Side-chain choices in a minibinder against RibT

The target is the riboflavin biosynthesis protein RibT from Bacillaceae, with this sequence: MLIRYNKNYEKIAMGLLSFNPNEKELQNLLKTINEYDKEQNLQLYLWKEEEGIIGVVGIELNDQEILLHHLSVNPSHRDKGFGKLMVEALLEIYPDNTLSPTETTASFLEKLDLAKETKMEHKNKRPVTI

The starting design is an 84-residue minibinder: SNEGMTPEEIDKMEDALMEKILKLMAEFEDQLEAGEVSPEKILKEFEKKVKKLVKGKKLSEDVIEFVEAFNEYAIEQAQKYANQ

Predicted structure:
């Protein structure tokens, strides 16, 4: 299930974030965690399973838009649909918001859109990949 | 052993450990990209170095999860390059 980040999960959250581009150095990870902790419009979520924390989702809230800045799943749990489950749970928390990708999350959201686009192409509000 | 350390000393030790693992991951990825040594050999050396870094330390659960995630990531990356 999706839970809010707290300090007790700092190290595993940093580990999961480090699998995203531009988050490979400790100082950058510390800066990123600090921004999520201090900035009111930035929110960090964790995906908790029985065996532990296996995913991280980082967002920016701008009025009625959510920018998806970070999304990572533990490699041992990849290709099992957890990325999709995390996005779906996020949208249940923010039912009135539109989800938009960033450069780091665009290819993942595109994969989800391709599956949905098979059924719902003409009603897609998200940007098309350029 | 980290017996007798303050919470602040433990936190600094764990941050230094995480930084070393991040640097090992960067070197690991560079070696995979170079393609001069088999991914299996590169993975075994990475695993050996990580094991040496954590040996004899009482780590927080949070850091243990970090270390495990990096070992799993290294396996995934090595398999990806072996299949190229």
């Amino acid at each position: 299930m999706l839970i809010r980040y707290n300090k007790n999960y700092e190290k595993i959250a940093m580990g999961l974030l480090s699998f995203n581009p531009n988050e490979k150095e400790l100082q950058n990870l510390l800066k990123t965690i600090n921004e999520y902790d201090k900035e009111q419009n930035l929110q960090l979520y964790l995906w908790k399973e029985e065996e532990g924390i296996i995913g991280v989702v980082g967002i920016e809230l701008n009025d009625q838009e959510i920018l998806l800045h970070h999304l990572s799943v533990n490699p041992s749990h990849r290709d099992k649909g957890f990325g999709k489950l995390m996005v779906e749970a996020l949208l249940e928390i923010y039912p009135d918001n539109t989800l938009s990708p960033t450069e780091t999350t665009a290819s993942f959201l595109e994969k989800l859109d391709l599956a949905k686009e098979t059924k719902m192409e003409h009603k897609n509000k998200r940007p098309v990949t350029i | 052993s980290n017996e007798g350390m303050t919470p602040e000393e433990i936190d600094k030790m764990e941050d230094a450990l995480m930084e070393k693992i991040l640097k090992l991951m960067a070197e690991f990825e560079d070696q995979l990209e170079a393609g001069e040594v088999s991914p299996e050999k590169i993975l075994k050396e990475f695993e050996k170095k990580v094991k040496k870094l954590v040996k004899g330390k009482k780590l927080s659960e949070d850091v243990i999860e970090f270390v495990e995630a990096f070992n799993e990531y290294a396996i995934e990356q090595a398999q990806k390059y072996a299949n190229q």

The site centers on a target helix running from Glu10 to Phe19. Lys11 offers a positive charge near its start, while Ile12, Met14, Gly15, Leu16 and Phe19 form a largely nonpolar surface. The target's Leu26, Leu29 and Leu30 lie on one side, where binder helix 1 rests, and a loop carrying Asn74, Pro75, Ser76 and Arg78 lies on the other, next to binder helix 3.

All structures here are predicted, and all changes in binding are a model's assessment of them, not measurements. Each round makes one mutation in the baseline, the best binder design so far.

Round 1 makes V63F in binder helix 3, where Val63 touches the target's Lys11. The variant ranks better and becomes the baseline. Phe63 meets the same lysine, and binder Met18 gains a contact with target Leu26. The larger ring may cover the hydrocarbon part of the lysine more fully.

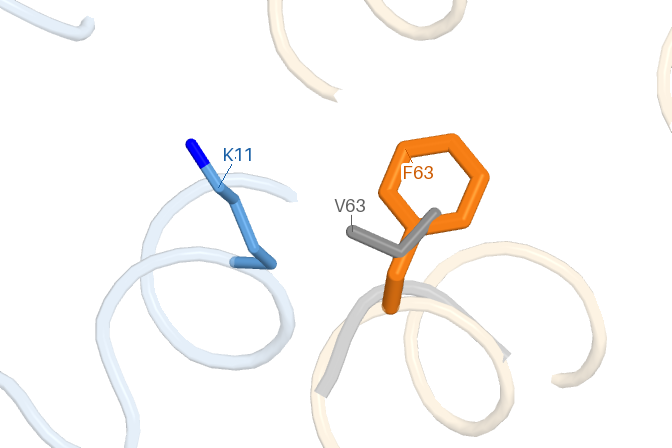
V63F is shown with the old side chain in gray, the new one in orange and target Lys11 in blue. Only one of the repeated predictions is pictured each time, with dashes for its possible hydrogen bonds; the text goes by what most predictions agree on, which may be fewer bonds.

Round 2 tries A69L farther along helix 3, at an alanine that touches only target Phe19. This is a far better predicted binder, and the mutation is kept. Leu69 reaches the target's Ile12, Gly15, Leu16, Phe19 and Asn74. It probably fills a mostly nonpolar hollow that a methyl group leaves empty, outweighing the packing that binder Phe70 loses with target Ser18 and binder Glu72 with target Ser76.

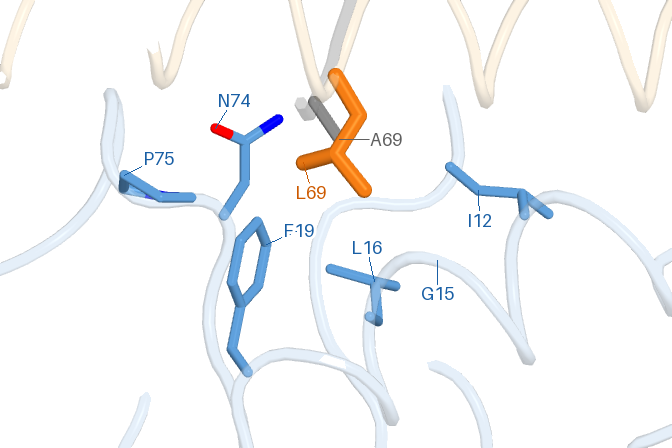
A69L is shown among target Ile12, Gly15, Leu16, Phe19, Asn74 and Pro75.

In round 3, L22S replaces a helix 1 leucine that lies against the target's Leu26 and Leu29. The mutation is predicted to impair binding greatly and is dropped. Ser22 holds no steady contact with the target, presumably because it is too short and polar to join the leucine cluster.

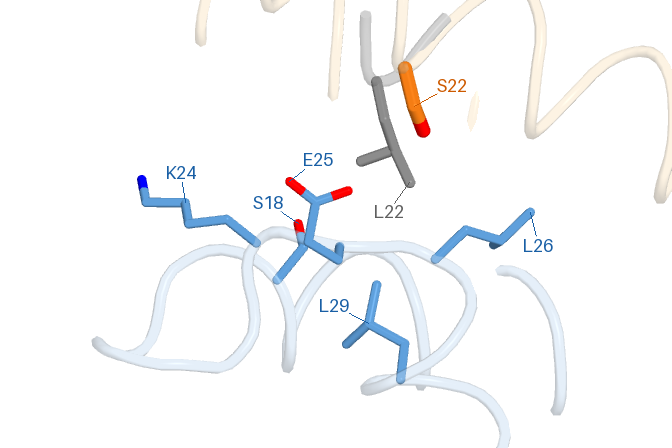
L22S is shown with target Ser18, Lys24, Glu25, Leu26 and Leu29.

Round 4 makes E19Q in helix 1, where Glu19 leans on target Leu26. The variant ranks worse, so the baseline stands. Gln19 still touches Leu26, though binder Leu22 no longer does, and binder Glu72 regains its packing with target Ser76. Since glutamine has nearly the shape of glutamate, the lost charge may matter.

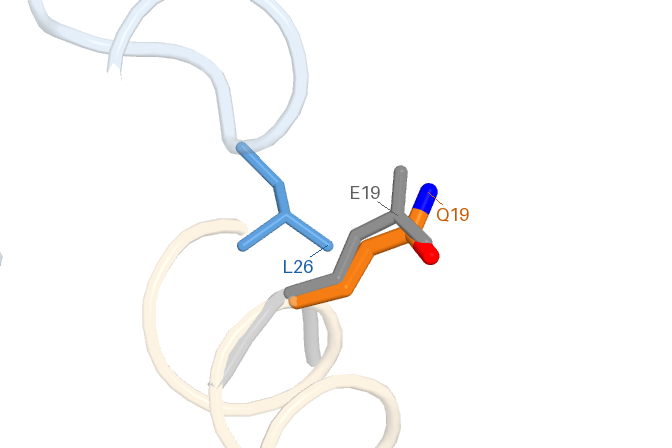
E19Q is shown beside target Leu26.

Round 5 exchanges the same glutamate, next to target Leu26, for a small hydrophobic residue with E19V. By the model, this design is less likely to bind, and it is set aside. Val19 keeps the Leu26 contact, which suggests that touching this leucine is only part of what glutamate contributes.

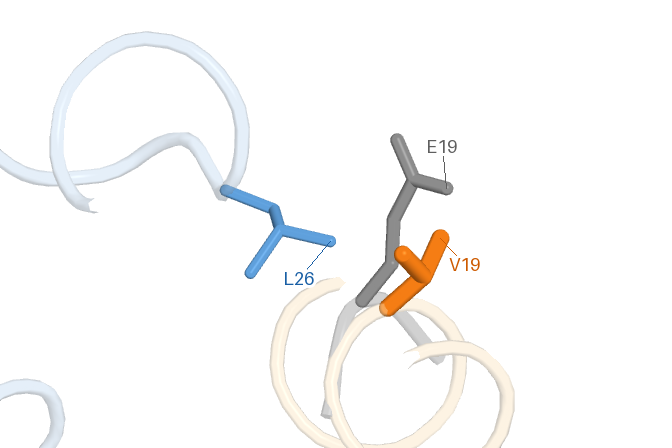
E19V is shown beside target Leu26.

In round 6, L69H alters the binder leucine seated among target Ile12, Gly15, Leu16, Phe19 and Asn74. It ranks far worse, and Leu69 stays. His69 misses Gly15 and Phe19, and binder Phe66 loses target Lys11, although binder Asp62 and Glu72 add packing with target Ile12 and Ser76, respectively. A flat, polar ring seems a poor match for this hollow.

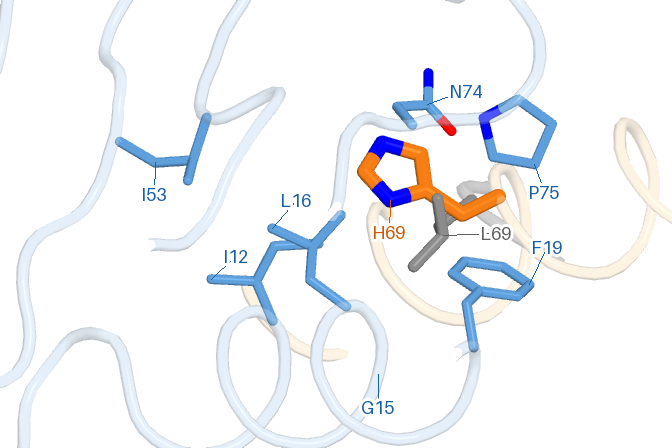
L69H is shown among target Ile12, Gly15, Leu16, Phe19, Ile53, Asn74 and Pro75.

Round 7 makes E72F in helix 3, where Glu72 forms hydrogen bonds with the target's Asn74 and Ser76. Predicted binding is about the same, and the baseline is retained. Phe72 gives up those bonds and rests against Ser76, so the new packing may roughly offset the loss.

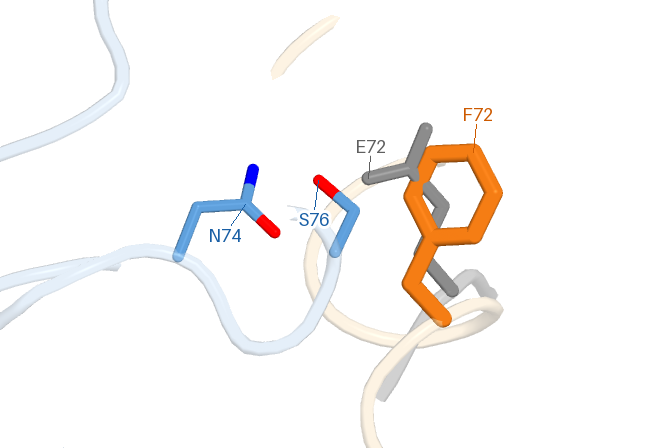
E72F is shown with target Asn74 and Ser76.

Round 8 tries E72Q, removing the charge from that same partner of target Asn74 and Ser76. The variant ranks about level with the baseline and is not adopted. Gln72 preserves the hydrogen bonds and also lies against Ser76. With an acid, an amide and an aromatic ring all faring alike, this position appears tolerant.

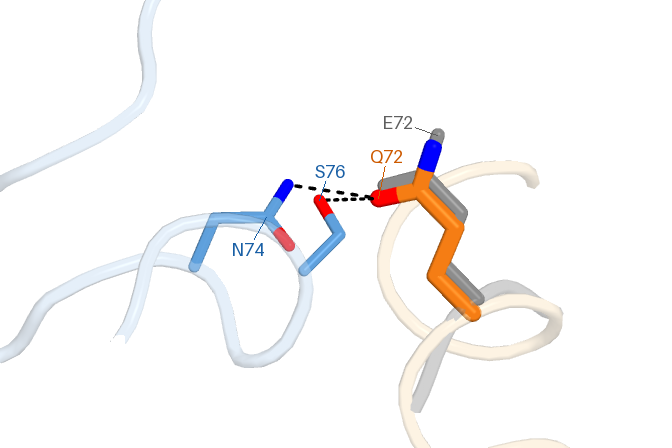
E72Q is shown with target Asn74 and Ser76.

In round 9, D62K reverses a charge in helix 3. Binder Asp62 touches the target's Asn8, Tyr9 and Lys11 and hydrogen-bonds to the backbone of Glu10, Lys11 and Ile12. The result is a far poorer predicted binder, which is discarded. Lys62 touches only Asn8, and binder Glu65 loses target Ile12. The first turn of a helix exposes backbone NH groups, and aspartate probably caps them here; the lysine side chain cannot accept their hydrogen bonds.

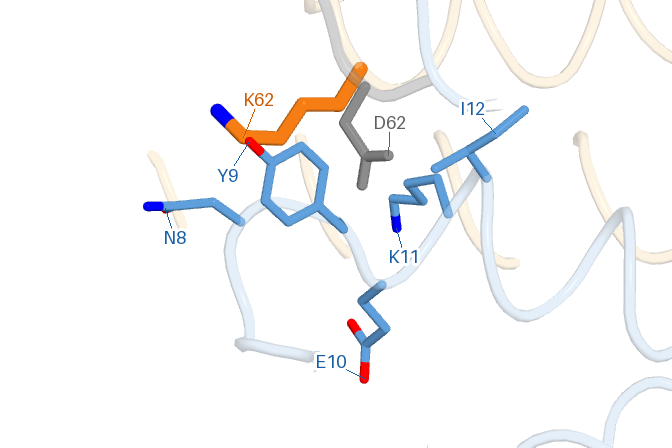
D62K is shown with target Asn8, Tyr9, Glu10, Lys11 and Ile12.

Round 10 returns to binder Glu19, against target Leu26, with E19I. This mutation is predicted to impair binding, so glutamate remains. Ile19 touches Leu26 just as glutamine and valine do, and the contacts do not explain the result. All three replacements remove a negative charge, so a longer-range electrostatic effect is possible.

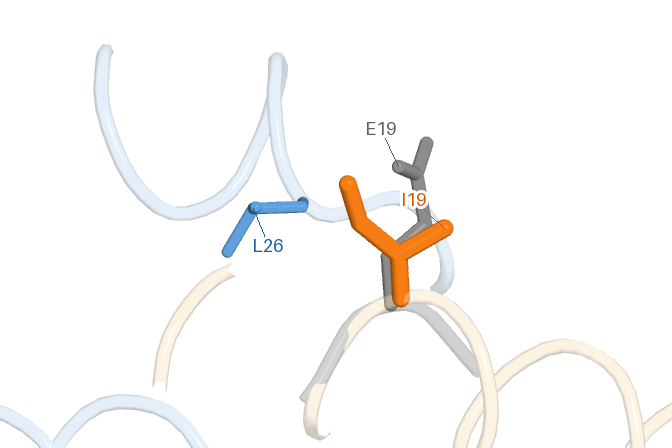
E19I is shown beside target Leu26.

Round 11 makes D62Y, replacing the binder aspartate bonded to the target backbone from Glu10 to Ile12. The design ranks worse and is not kept. Tyr62 lies against target Asn8, Tyr9 and Ile12, and binder Glu65 gains a hydrogen bond to the backbone of target Ile53. These contacts may partly repay the lost cap, which would explain why tyrosine costs less than lysine.

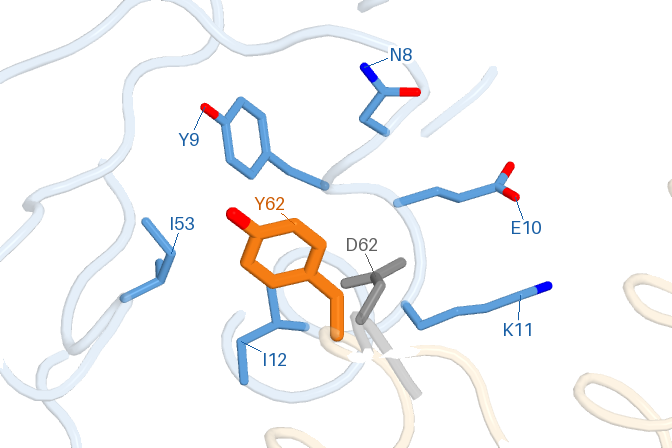
D62Y is shown with target Asn8, Tyr9, Glu10, Lys11, Ile12 and Ile53.

In round 12, M18W enlarges a helix 1 methionine that contacts the target's Lys11, Met14 and Leu26. The model finds this variant far less likely to bind, and Met18 stays. Trp18 keeps those neighbors and adds target Leu29, so the contacts alone do not account for the drop. A bulky, rigid ring may fit poorly where flexible methionine can adapt.

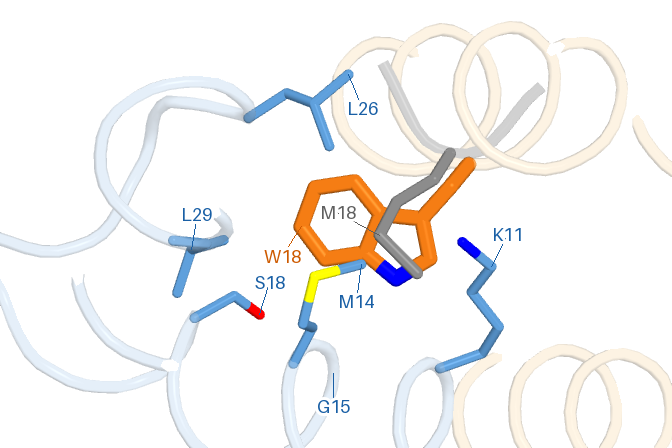
M18W is shown among target Lys11, Met14, Gly15, Ser18, Leu26 and Leu29.

Round 13 tries F70M in helix 3, where Phe70 touches target Gly15. The mutation is predicted to improve binding and joins the baseline. Met70 reaches both Gly15 and Phe19 of the target, while binder Glu72 loses its hydrogen bond to target Ser76. The flexible chain probably follows the helix surface more closely than the ring does.

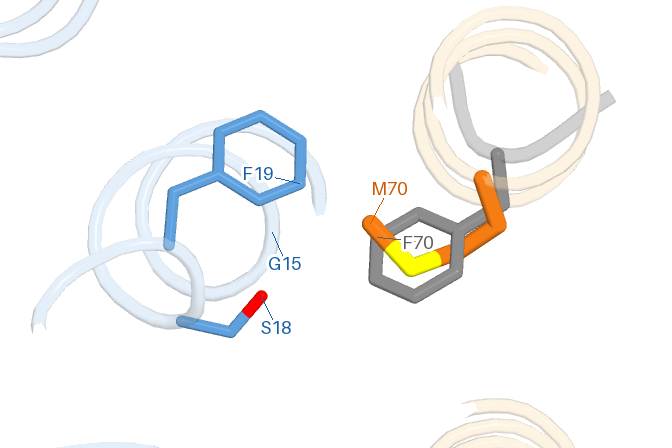
F70M is shown with target Gly15, Ser18 and Phe19.

Round 14 makes L22E at a binder leucine that, in this baseline, contacts target Leu26. The variant ranks far worse and is dropped. Glu22 only grazes target Ser18, and binder Met18 also parts from Leu26. As with serine, the likely cause is the loss of hydrophobic packing against the target's leucines.

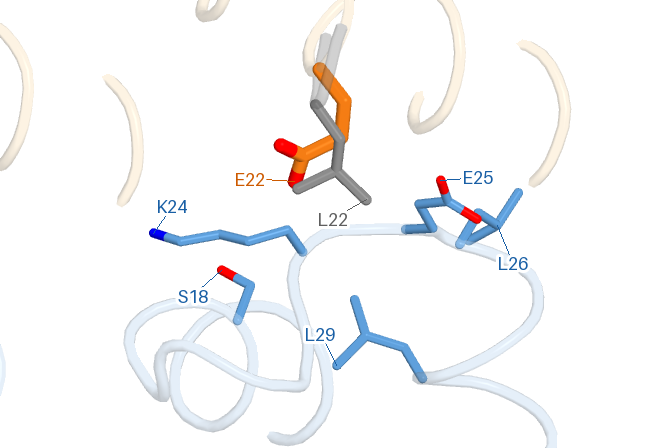
L22E is shown with target Ser18, Lys24, Glu25, Leu26 and Leu29.

In round 15, D15F replaces a helix 1 aspartate that forms a salt bridge with target Lys11 and sits near the like charge of target Glu10. The variant is a better predicted binder and becomes the baseline. Phe15 lies against the target's Glu10, Lys11, Met14 and Leu30. Binder Glu14 now forms a salt bridge with Lys11, and binder Leu22 regains target Leu29, though binder Met18 loses target Leu26. The gain plausibly comes from burying more surface and removing a repulsion while a neighbor takes over the charge pairing.

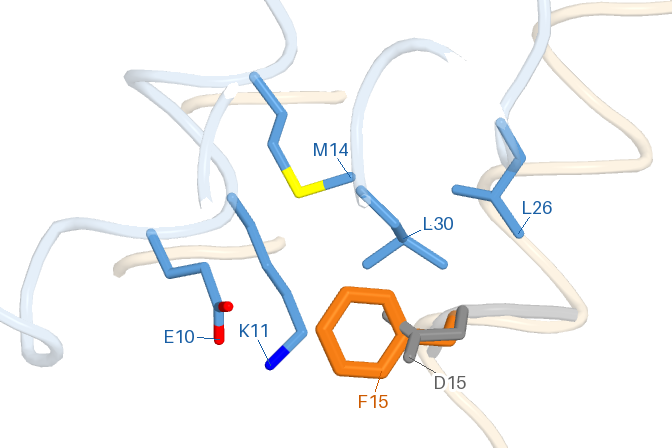
D15F is shown among target Glu10, Lys11, Met14, Leu26 and Leu30.

Round 16 makes F66D in helix 3, where Phe66 covers the target's Lys11 and Gly15. By the model, the design is far less likely to bind, so Phe66 is retained. The variant cannot be placed on the target with confidence, leaving no reliable contacts to read. Glycine leaves room on a helix for a ring to lie close, and burying a charge there instead is probably costly.

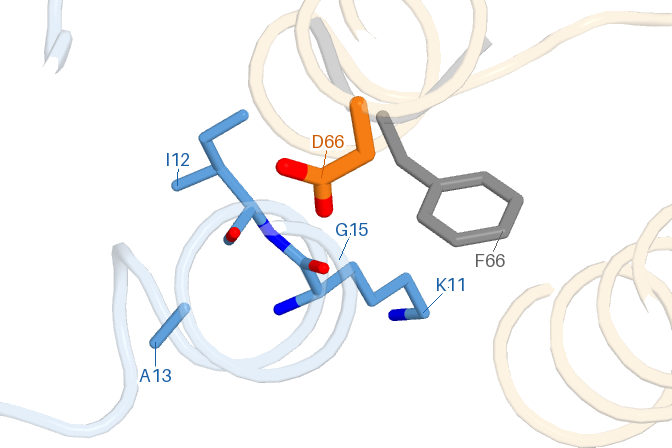
F66D is shown laid onto the earlier design's pose, with target Lys11, Ile12, Ala13 and Gly15.

Round 17 tries E76I in helix 3, where Glu76 touches target Pro75 and forms a salt bridge with target Arg78. This is a far poorer predicted binder, and the baseline holds. The binder adopts a different pose, with Ile76 against target Leu26. The salt bridge may therefore help to locate this end of the helix.

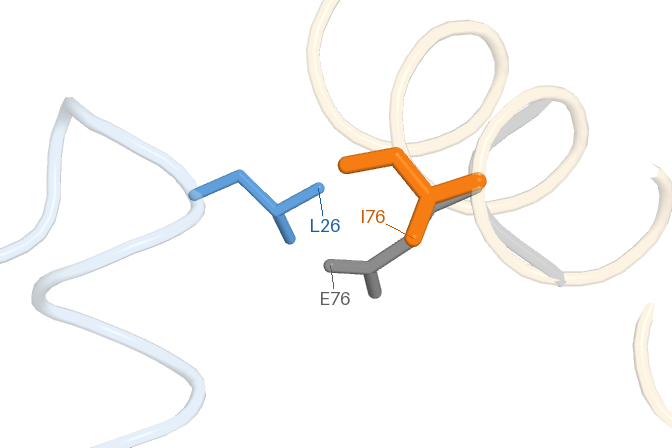
E76I is shown near target Leu26, with the old binder laid onto the new pose.

In round 18, E29D shortens a helix 1 glutamate that only brushes target Lys24. The variant ranks worse and is not kept. It is modelled in a different pose, with Asp29 forming a salt bridge to target Lys11 near the like charge of target Glu10. The original contact does not explain why so small a change should move the binder.

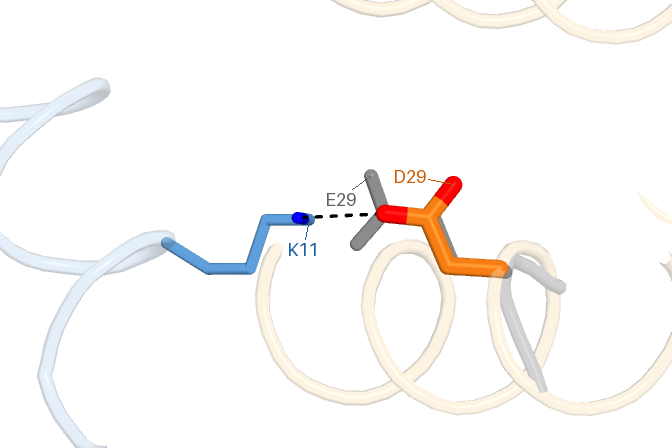
E29D is shown near target Lys11, with the old binder laid onto the new pose.

The best design overall carries D15F/V63F/A69L/F70M. It ranks far better than the start, and its interface is predicted with confidence.

Its sequence is: SNEGMTPEEIDKMEFALMEKILKLMAEFEDQLEAGEVSPEKILKEFEKKVKKLVKGKKLSEDFIEFVELMNEYAIEQAQKYANQ

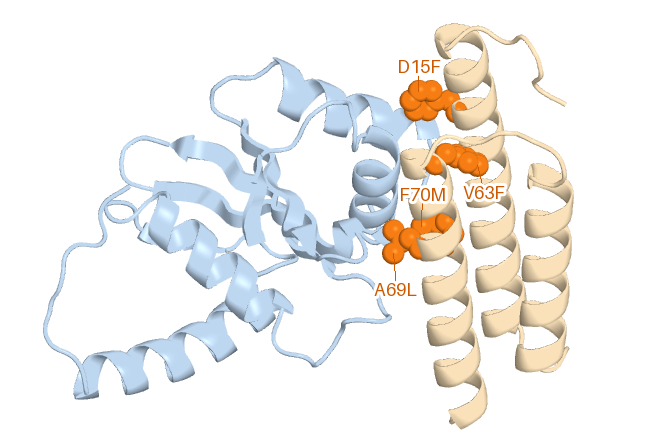
The whole final complex is shown with the target in pale blue, the binder in pale orange and the side chains that differ from the start as orange spheres.

Against this target, the predictions favor a hydrophobic center held between acidic anchors. On binder helix 3, Leu69 fills the space by target Ile12, Leu16 and Phe19, Phe66 and flexible Met70 cover target Gly15, and Phe63 lies along target Lys11. On binder helix 1, Phe15, Met18 and Leu22 together meet the target's Met14, Leu26, Leu29 and Leu30. The anchors are binder Asp62, bonded to the backbone at the start of the target helix, and binder Glu76, paired with target Arg78. Binder Asp11 and Glu14 also pair with target Lys11, though neither is varied here.

The predictions also favor keeping glutamate at binder positions 19 and 29, for less clear reasons, while position 72 accepts varied chemistry. They argue against polar or charged side chains at binder positions 22, 66 and 69, against a ring as large as tryptophan at 18, and against giving up the acid at 62 or 76.